The binder covers a patch of a copper-binding protein from Pseudomonadota where a loop rich in glycine and methionine runs into a strand of alternating methionines and threonines. A glutamate lies toward one end of the patch and several arginines toward the other.

Target sequence: MKHLVLRTAAAAAFALFLQPVIAMDHSSHTAAPAKAASQPLSEGTVRRLDRAAGSITISHGPIENLGMGAMTMTFTFKKGVVPASVKDGDKLSFRAEEKGGQYSVVRVEAVK

Starting binder, a helical minibinder of 73 residues: QSEKEIRMKRDELFNKLMEALGEEILKESKSVKDAEEKLEKLIKKYGGYPPPQRNQLEWIADEVIDKVEKREQ

Structure prediction before any mutation:
Amino acid sequence: MKHLVLRTAAAAAFALFLQPVIAMDHSSHTAAPAKAASQPLSEGTVRRLDRAAGSITISHGPIENLGMGAMTMTFTFKKGVVPASVKDGDKLSFRAEEKGGQYSVVRVEAVK
Amino acid sequence: QSEKEIRMKRDELFNKLMEALGEEILKESKSVKDAEEKLEKLIKKYGGYPPPQRNQLEWIADEVIDKVEKREQ
């Protein structure tokens, strides 16, 4: 089926945007204490959650820490980041990060 | 800063454009094959954009195909 070609192209393009970020590992002396939990989170609604792939598609408002406007976008996430209670259609607060053209969710607060 | 504001506005406008074009393709497509042909043209026009615009396009294409497939039953 030709549908796989479209989806496969997305995965390939994703891999091609990886740049080795090998430098700058020893900047650990910026020992400013973490300004805790008051960092603003972004808001959105889950459009699709694929735990096997580790991906979550969110229709979100602005993401200030990335300078990203409102859109619907797919993020990756590591195991344990998205609480098991989260499902398609849920609202959530989250923090996203960008590294080398890759976007990931690194913190989630589930909607109650 | 105005550069950040311009980028954020561009993101919003591009998202709205992709959603509108996807909705139009969904409305006009009679089959999955027809939708694929229309989406292929859209991808040819916008597929060279970097993230996050490329990601928006890919999601819209996937959504349109999924909706057309469900409608064909």

At the start, the binder's helix 1 follows the target from P62 to T72, while helix 3 covers target M71 and M73 and reaches target R7, R47 and R48. Every structure and outcome here is a computed prediction, with no experimental confirmation. Each trial modifies the best design so far, the incumbent, and is compared with it.

Trial 1. Introducing E36D into the binder leaves its predicted affinity about unchanged. The glutamate, on helix 2, only grazes target H3, and the shorter aspartate has no lasting contact, so there seems little to lose. Binder D66 gains a salt bridge to target R48, without evident benefit. The starting design remains the incumbent.

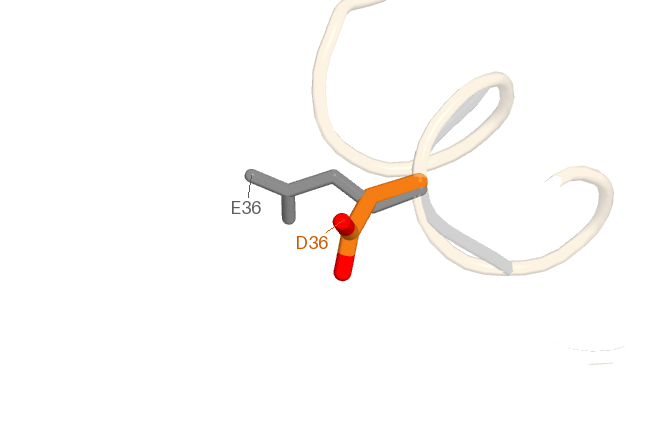
E36D, with the old side chain gray and the new one orange; target residues, blue in other close-ups, are too distant to be drawn. The close-ups each come from a single predicted structure, whose polar contacts are dashed; the text follows the consensus of the predictions, so the two can differ.

Trial 2. After K4R/Q56N, modelled binding moves sharply upward, and both changes are kept. On helix 1, arginine preserves lysine's salt bridge and backbone hydrogen bond to target E64, though not its contact with target G67. On helix 3, Q56 lies against target M71, whereas N56 hydrogen-bonds to the backbone of target T72. The shorter amide may be better placed to meet that strand, but the two changes cannot be weighed separately. The bridge from binder D66 to target R48 also appears again.

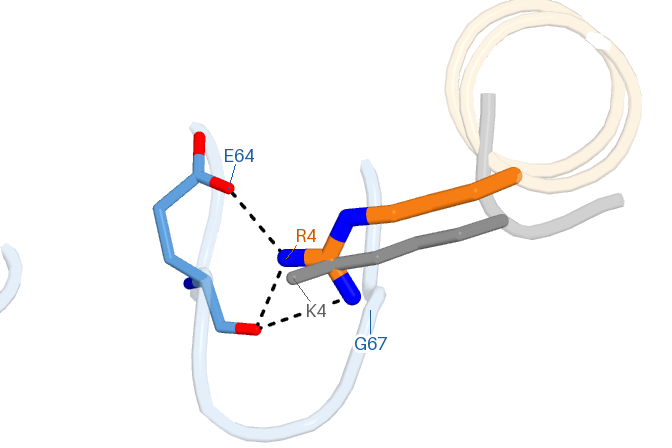
K4R beside target E64 and G67.

Trial 3. M8Q/E36D is predicted to make a looser binder than the incumbent, and is dropped. M8, on helix 1, nestles against target P62, G67, M68 and G69. Glutamine adds a hydrogen bond to target E64 but loses the proline, while either acid at position 36 just brushes target L4. Since E36D alone makes little difference, the likely cost is a polar amide where a nonpolar chain fits.

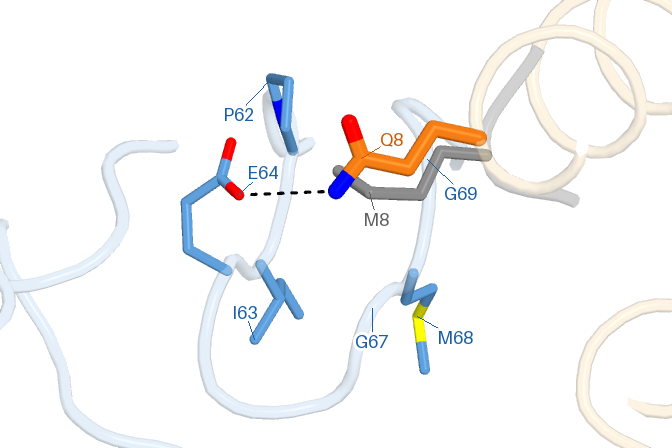
M8Q among target P62, E64, G67, M68 and G69.

Trial 4. With D11P/I65Q, the binder underperforms the incumbent by a wide predicted margin and can no longer be placed reliably on the target. D11, on helix 1, hydrogen-bonds to the backbone of target G69 and rests against G69 and M71; I65, on helix 3, hardly reaches target R7. Proline lacks a polar side chain and disrupts helices, while glutamine might weaken the binder's own packing, so either change could contribute.

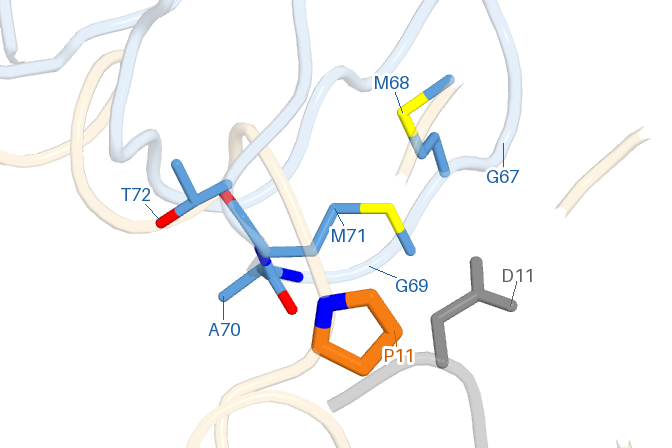
D11P near target residues G67 through T72.

Trial 5. N15R/I43L is expected to come out far behind the incumbent. N15, on helix 1, sits against target M71 and hydrogen-bonds to the backbone of target T72, while I43, on helix 2, contacts target L6. The variant has no trustworthy arrangement to inspect. Arginine is plausibly too long for such a close approach to the backbone, although the leucine may share the blame.

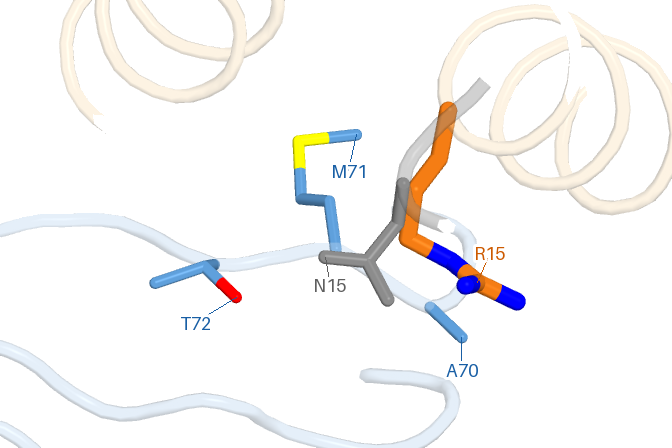
N15R next to target A70, M71 and T72.

Trial 6. Introducing R4S/E40V greatly decreases predicted affinity. Serine loses both the salt bridge and the hydrogen bond that R4 makes with target E64, and the binder shifts. On helix 2, position 40 goes from no stable contact to a faint one with target L6. The simplest reading is that a short, neutral side chain cannot hold this end of helix 1 to the target.

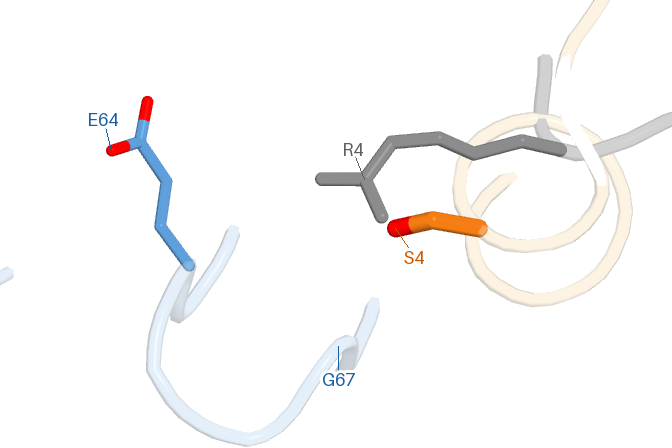
R4S with target E64 and G67.

Trial 7. Per the model, binding after R4N/E63T moves steeply downward. N4 only skims target E64 and G67, and threonine, on helix 3, loses E63's salt bridge to target R47. Binder D66 lets go of target R48 and binder P51 of target Y103, although binder N55 gains contact with target T74. Losing charge pairs at both ends of the interface probably explains the drop, with each change's share unknown.

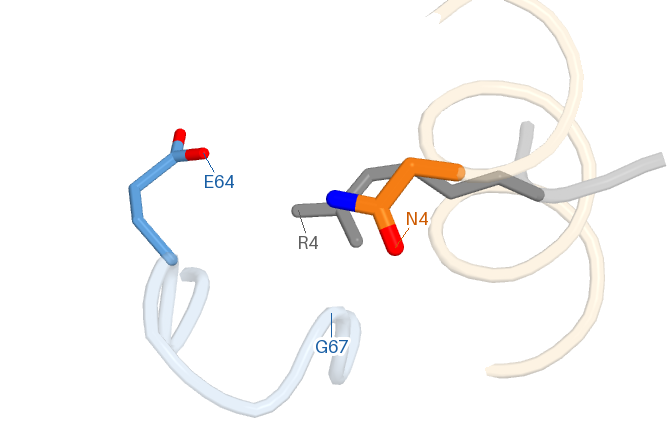
R4N with target E64 and G67.

Trial 8. R10Y makes the design a tighter binder in the prediction, and joins the incumbent. Neither side chain at this helix 1 position keeps contact with the target, so direct contacts do not explain the gain. The effect may pass through helix 3: N55 gains a hydrogen bond to the backbone of target T74, N56 settles against target M71, P52 trades target M68 for M73, and P51 leaves target Y103.

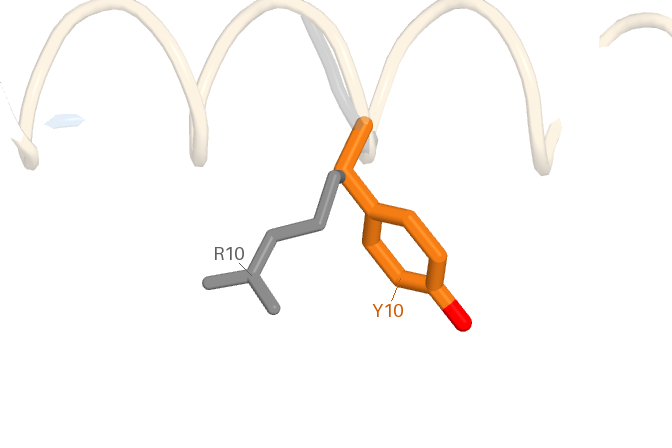
R10Y, with no target residue near enough to draw.

Trial 9. With R7H/M8I, the binder is computed to fall far short of the incumbent, and no dependable placement emerges. On helix 1, binder R7 has no persistent target contact at this stage, whereas M8 lies along target G67, M68 and G69. As with glutamine earlier, replacing the methionine accompanies a loss. Branched isoleucine may fit the loop less well than a flexible nonpolar chain, but an effect of histidine is not excluded.

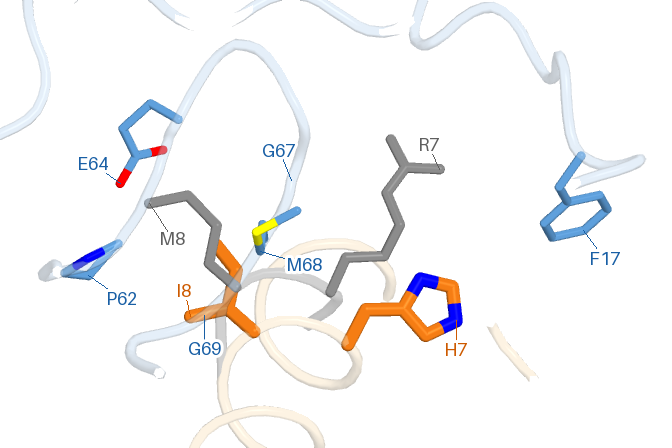
R7H/M8I near target F17, P62, E64 and G67 through G69.

Trial 10. D11Q is expected to finish far behind the incumbent. Aspartate hydrogen-bonds to the backbone of target G69 and touches target M71; with glutamine, the whole complex becomes uncertain. This single change isolates position 11. Glutamine can also form hydrogen bonds, so the site appears to need aspartate's short reach, its charge, or both.

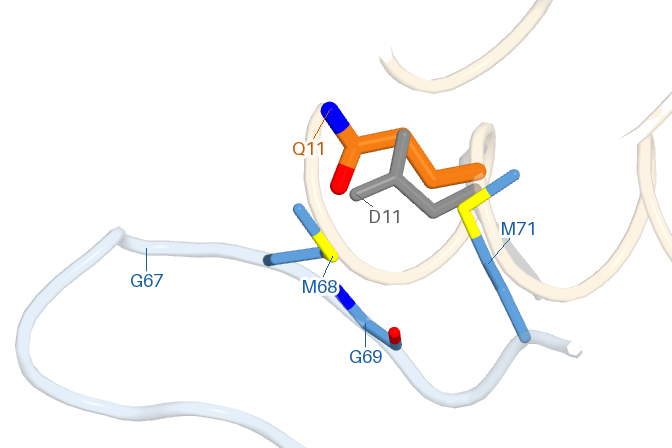
D11Q beside target G67, M68, G69 and M71.

Trial 11. Introducing W59A/E69R increases predicted affinity, and both changes carry forward. On helix 3, W59 spreads over target R47, R48, T57 and T72, while alanine meets target T72 and M73. The binder repositions: its E19 gains a salt bridge to target R47 and a hydrogen bond to target T72, and its E63 lies against target R47. Farther along helix 3, position 69 loses a slight contact with target H3. Removing the bulky ring may let the binder seat better, though the pair does not isolate that effect.

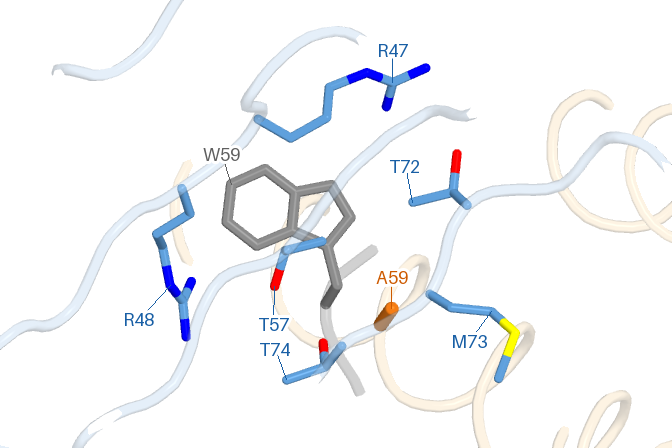
W59A among target R47, R48, T57 and T72 through T74.

Trial 12. After E36N/N56H, modelled binding moves far downward. Position 36 has no regular target partner before or after. Histidine keeps asparagine's contact with target M71 and its hydrogen bond to the backbone of target T72, and adds packing against T72. The contacts therefore do not explain the loss. The larger ring might fit poorly, but that is conjecture.

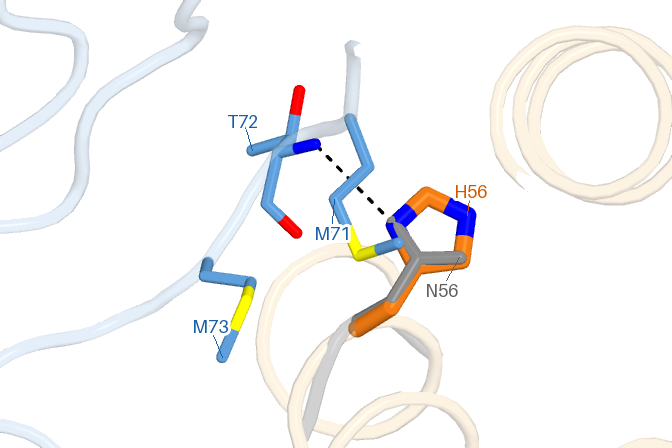
N56H against target M71, T72 and M73.

Trial 13. P52A/Q53Y is predicted to give a tighter binder, which becomes the incumbent. Near the start of helix 3, P52 rests on target M68, M71 and Y103, which alanine only grazes. Next door, tyrosine turns glutamine's faint contact with target M71 into real packing, and the binder shifts. Aromatic rings pair well with methionine, so tyrosine may take over the nonpolar contact that proline gives up.

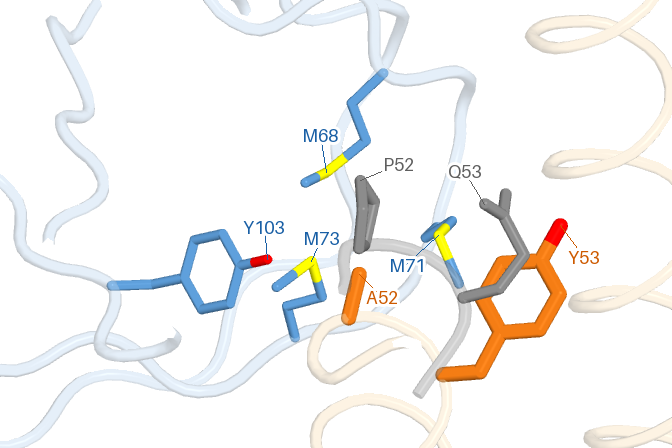
P52A/Q53Y with target M68, M71, M73 and Y103.

Trial 14. With E40N/R69E, the binder performs much like the incumbent in the prediction, and neither change is kept. The binder shifts, and position 40, previously free of the target, brushes target L6. Position 69 swaps an arginine near the like-charged target K2 for a glutamate that grazes target H3. Undoing E69R at no apparent cost suggests that W59A matters more in trial 11, although E40N clouds the comparison.

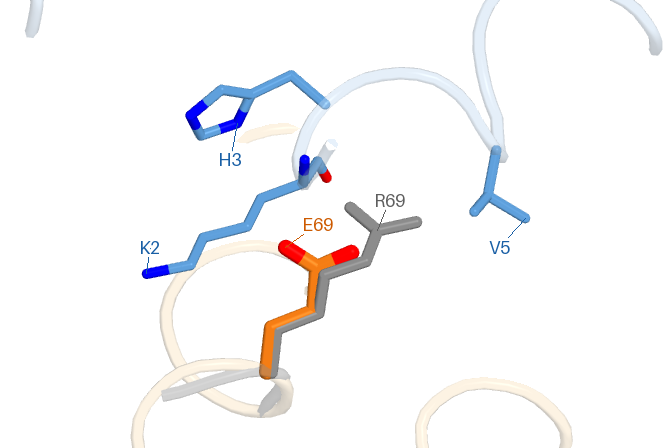
R69E near target K2, H3 and V5.

Trial 15. D11I is expected to come out far behind the incumbent, again without a reliable placement. Isoleucine is nonpolar and branched, and its side chain cannot replace aspartate's hydrogen bond to the backbone of target G69. Even with target M71 alongside, hydrophobic bulk seems no substitute. Together with proline and glutamine, it points to a specific need for a short carboxylate.

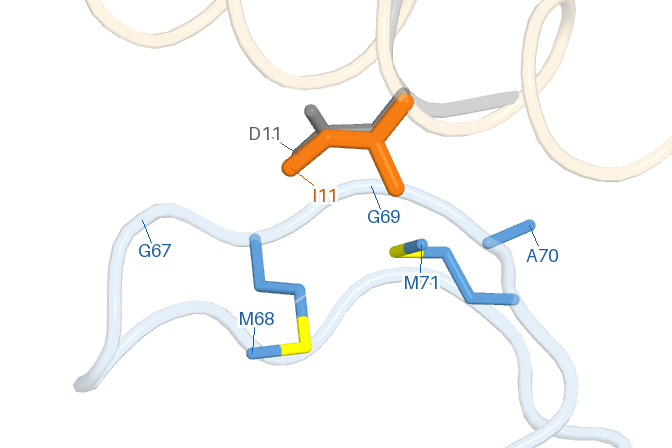
D11I beside target residues G67 through M71.

Trial 16. Introducing Y53L/N55M decreases predicted affinity. On helix 3, leucine scarcely reaches target M71, where tyrosine packs. Methionine retains N55's contact with target M73 and adds target Y103, but loses the hydrogen bond to the backbone of target T74. The binder shifts, and its P51 leaves target G101. The missing ring, the missing hydrogen bond, or both could account for the decline.

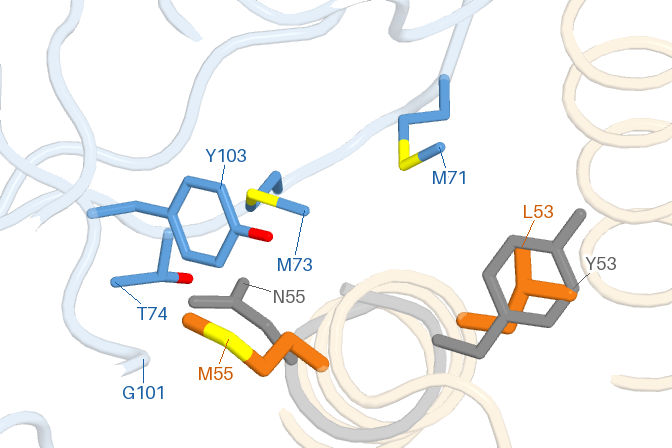
Y53L/N55M with target M71, M73, T74, G101 and Y103.

Trial 17. Per the model, binding after E36I/D66S moves neither clearly up nor down, and the incumbent stays. Isoleucine loses E36's marginal contacts with target K2 and H3. On helix 3, serine reduces D66's salt bridge with target R48 to a passing touch, and the binder shifts. That bridge appears dispensable, perhaps because exposed charges are served nearly as well by water.

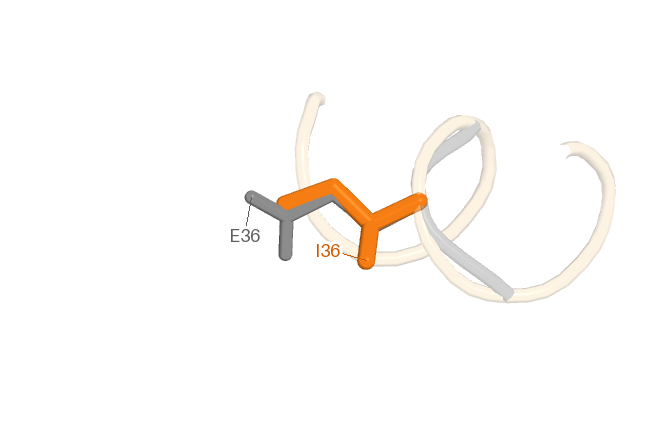
E36I, with no target residue near enough to draw.

Trial 18. E3R/S31T makes the binder neither appreciably tighter nor looser in the prediction, and is not retained. Position 3, on helix 1, and position 31, in a loop, have no sustained target contact in either form. That probably explains why even a charge reversal next to binder R4 is tolerated.

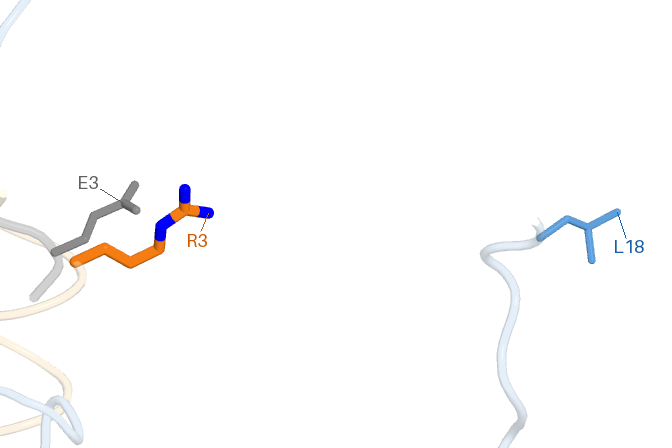
E3R with target L18.

Trial 19. D66E is expected to come out about level with the incumbent, which stays. Glutamate keeps the negative charge, yet the binder shifts and the salt bridge to target R48 fades to a slight contact. As with serine at this position, losing the bridge seems to cost little.

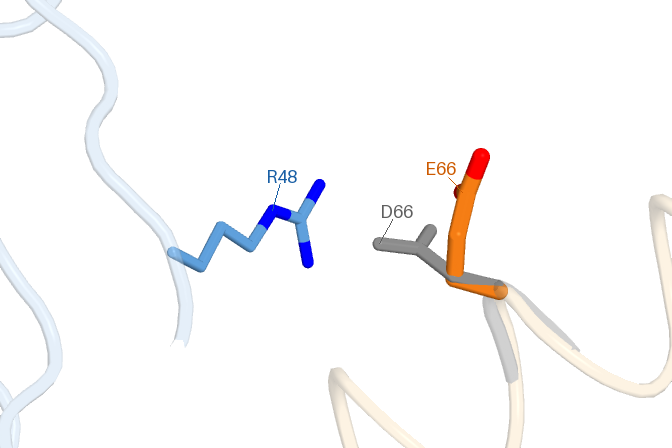
D66E beside target R48.

The best design overall is the one from trial 13. It carries K4R/R10Y/P52A/Q53Y/Q56N/W59A/E69R, has a confidently modelled interface, and is predicted to bind far better than the start.

Final binder: QSEREIRMKYDELFNKLMEALGEEILKESKSVKDAEEKLEKLIKKYGGYPPAYRNNLEAIADEVIDKVRKREQ

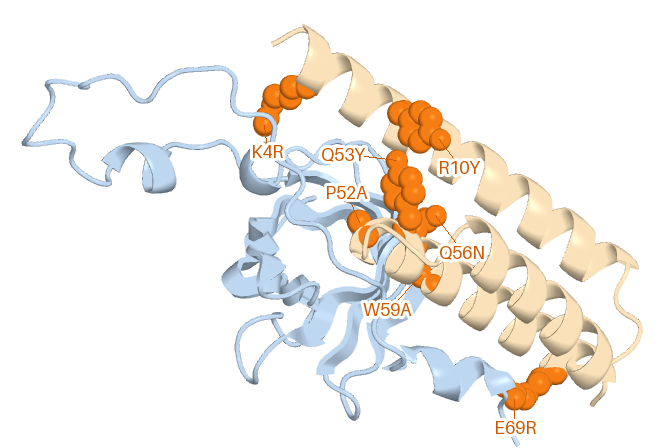
The final complex, with the target pale blue, the binder pale orange, and side chains that differ from the start as orange spheres.

The predictions favor a binder that meets this target's exposed backbone with short polar side chains. The clearest case is aspartate at binder position 11, against target G69. Asparagines at positions 15 and 56, bonded to target T72, and at 55, bonded to target T74, follow the same pattern, though their evidence comes from paired changes. With the same caution, the predictions favor a long positive side chain at 4 for target E64, methionine at 8 along the target's loop, tyrosine at 53 against target M71, and a small residue at 59. Glutamates at 19 and 63 complement target R47, and tyrosine at 10 helps, apparently indirectly.

Binder positions 3, 31, 66 and 69 look tolerant, as does 36 in most trials. The changes to avoid are replacing binder D11 or M8, putting a short neutral residue at 4, placing bulky side chains at 15 or 56, and trading the ring at 53 and the amide at 55 for aliphatic side chains.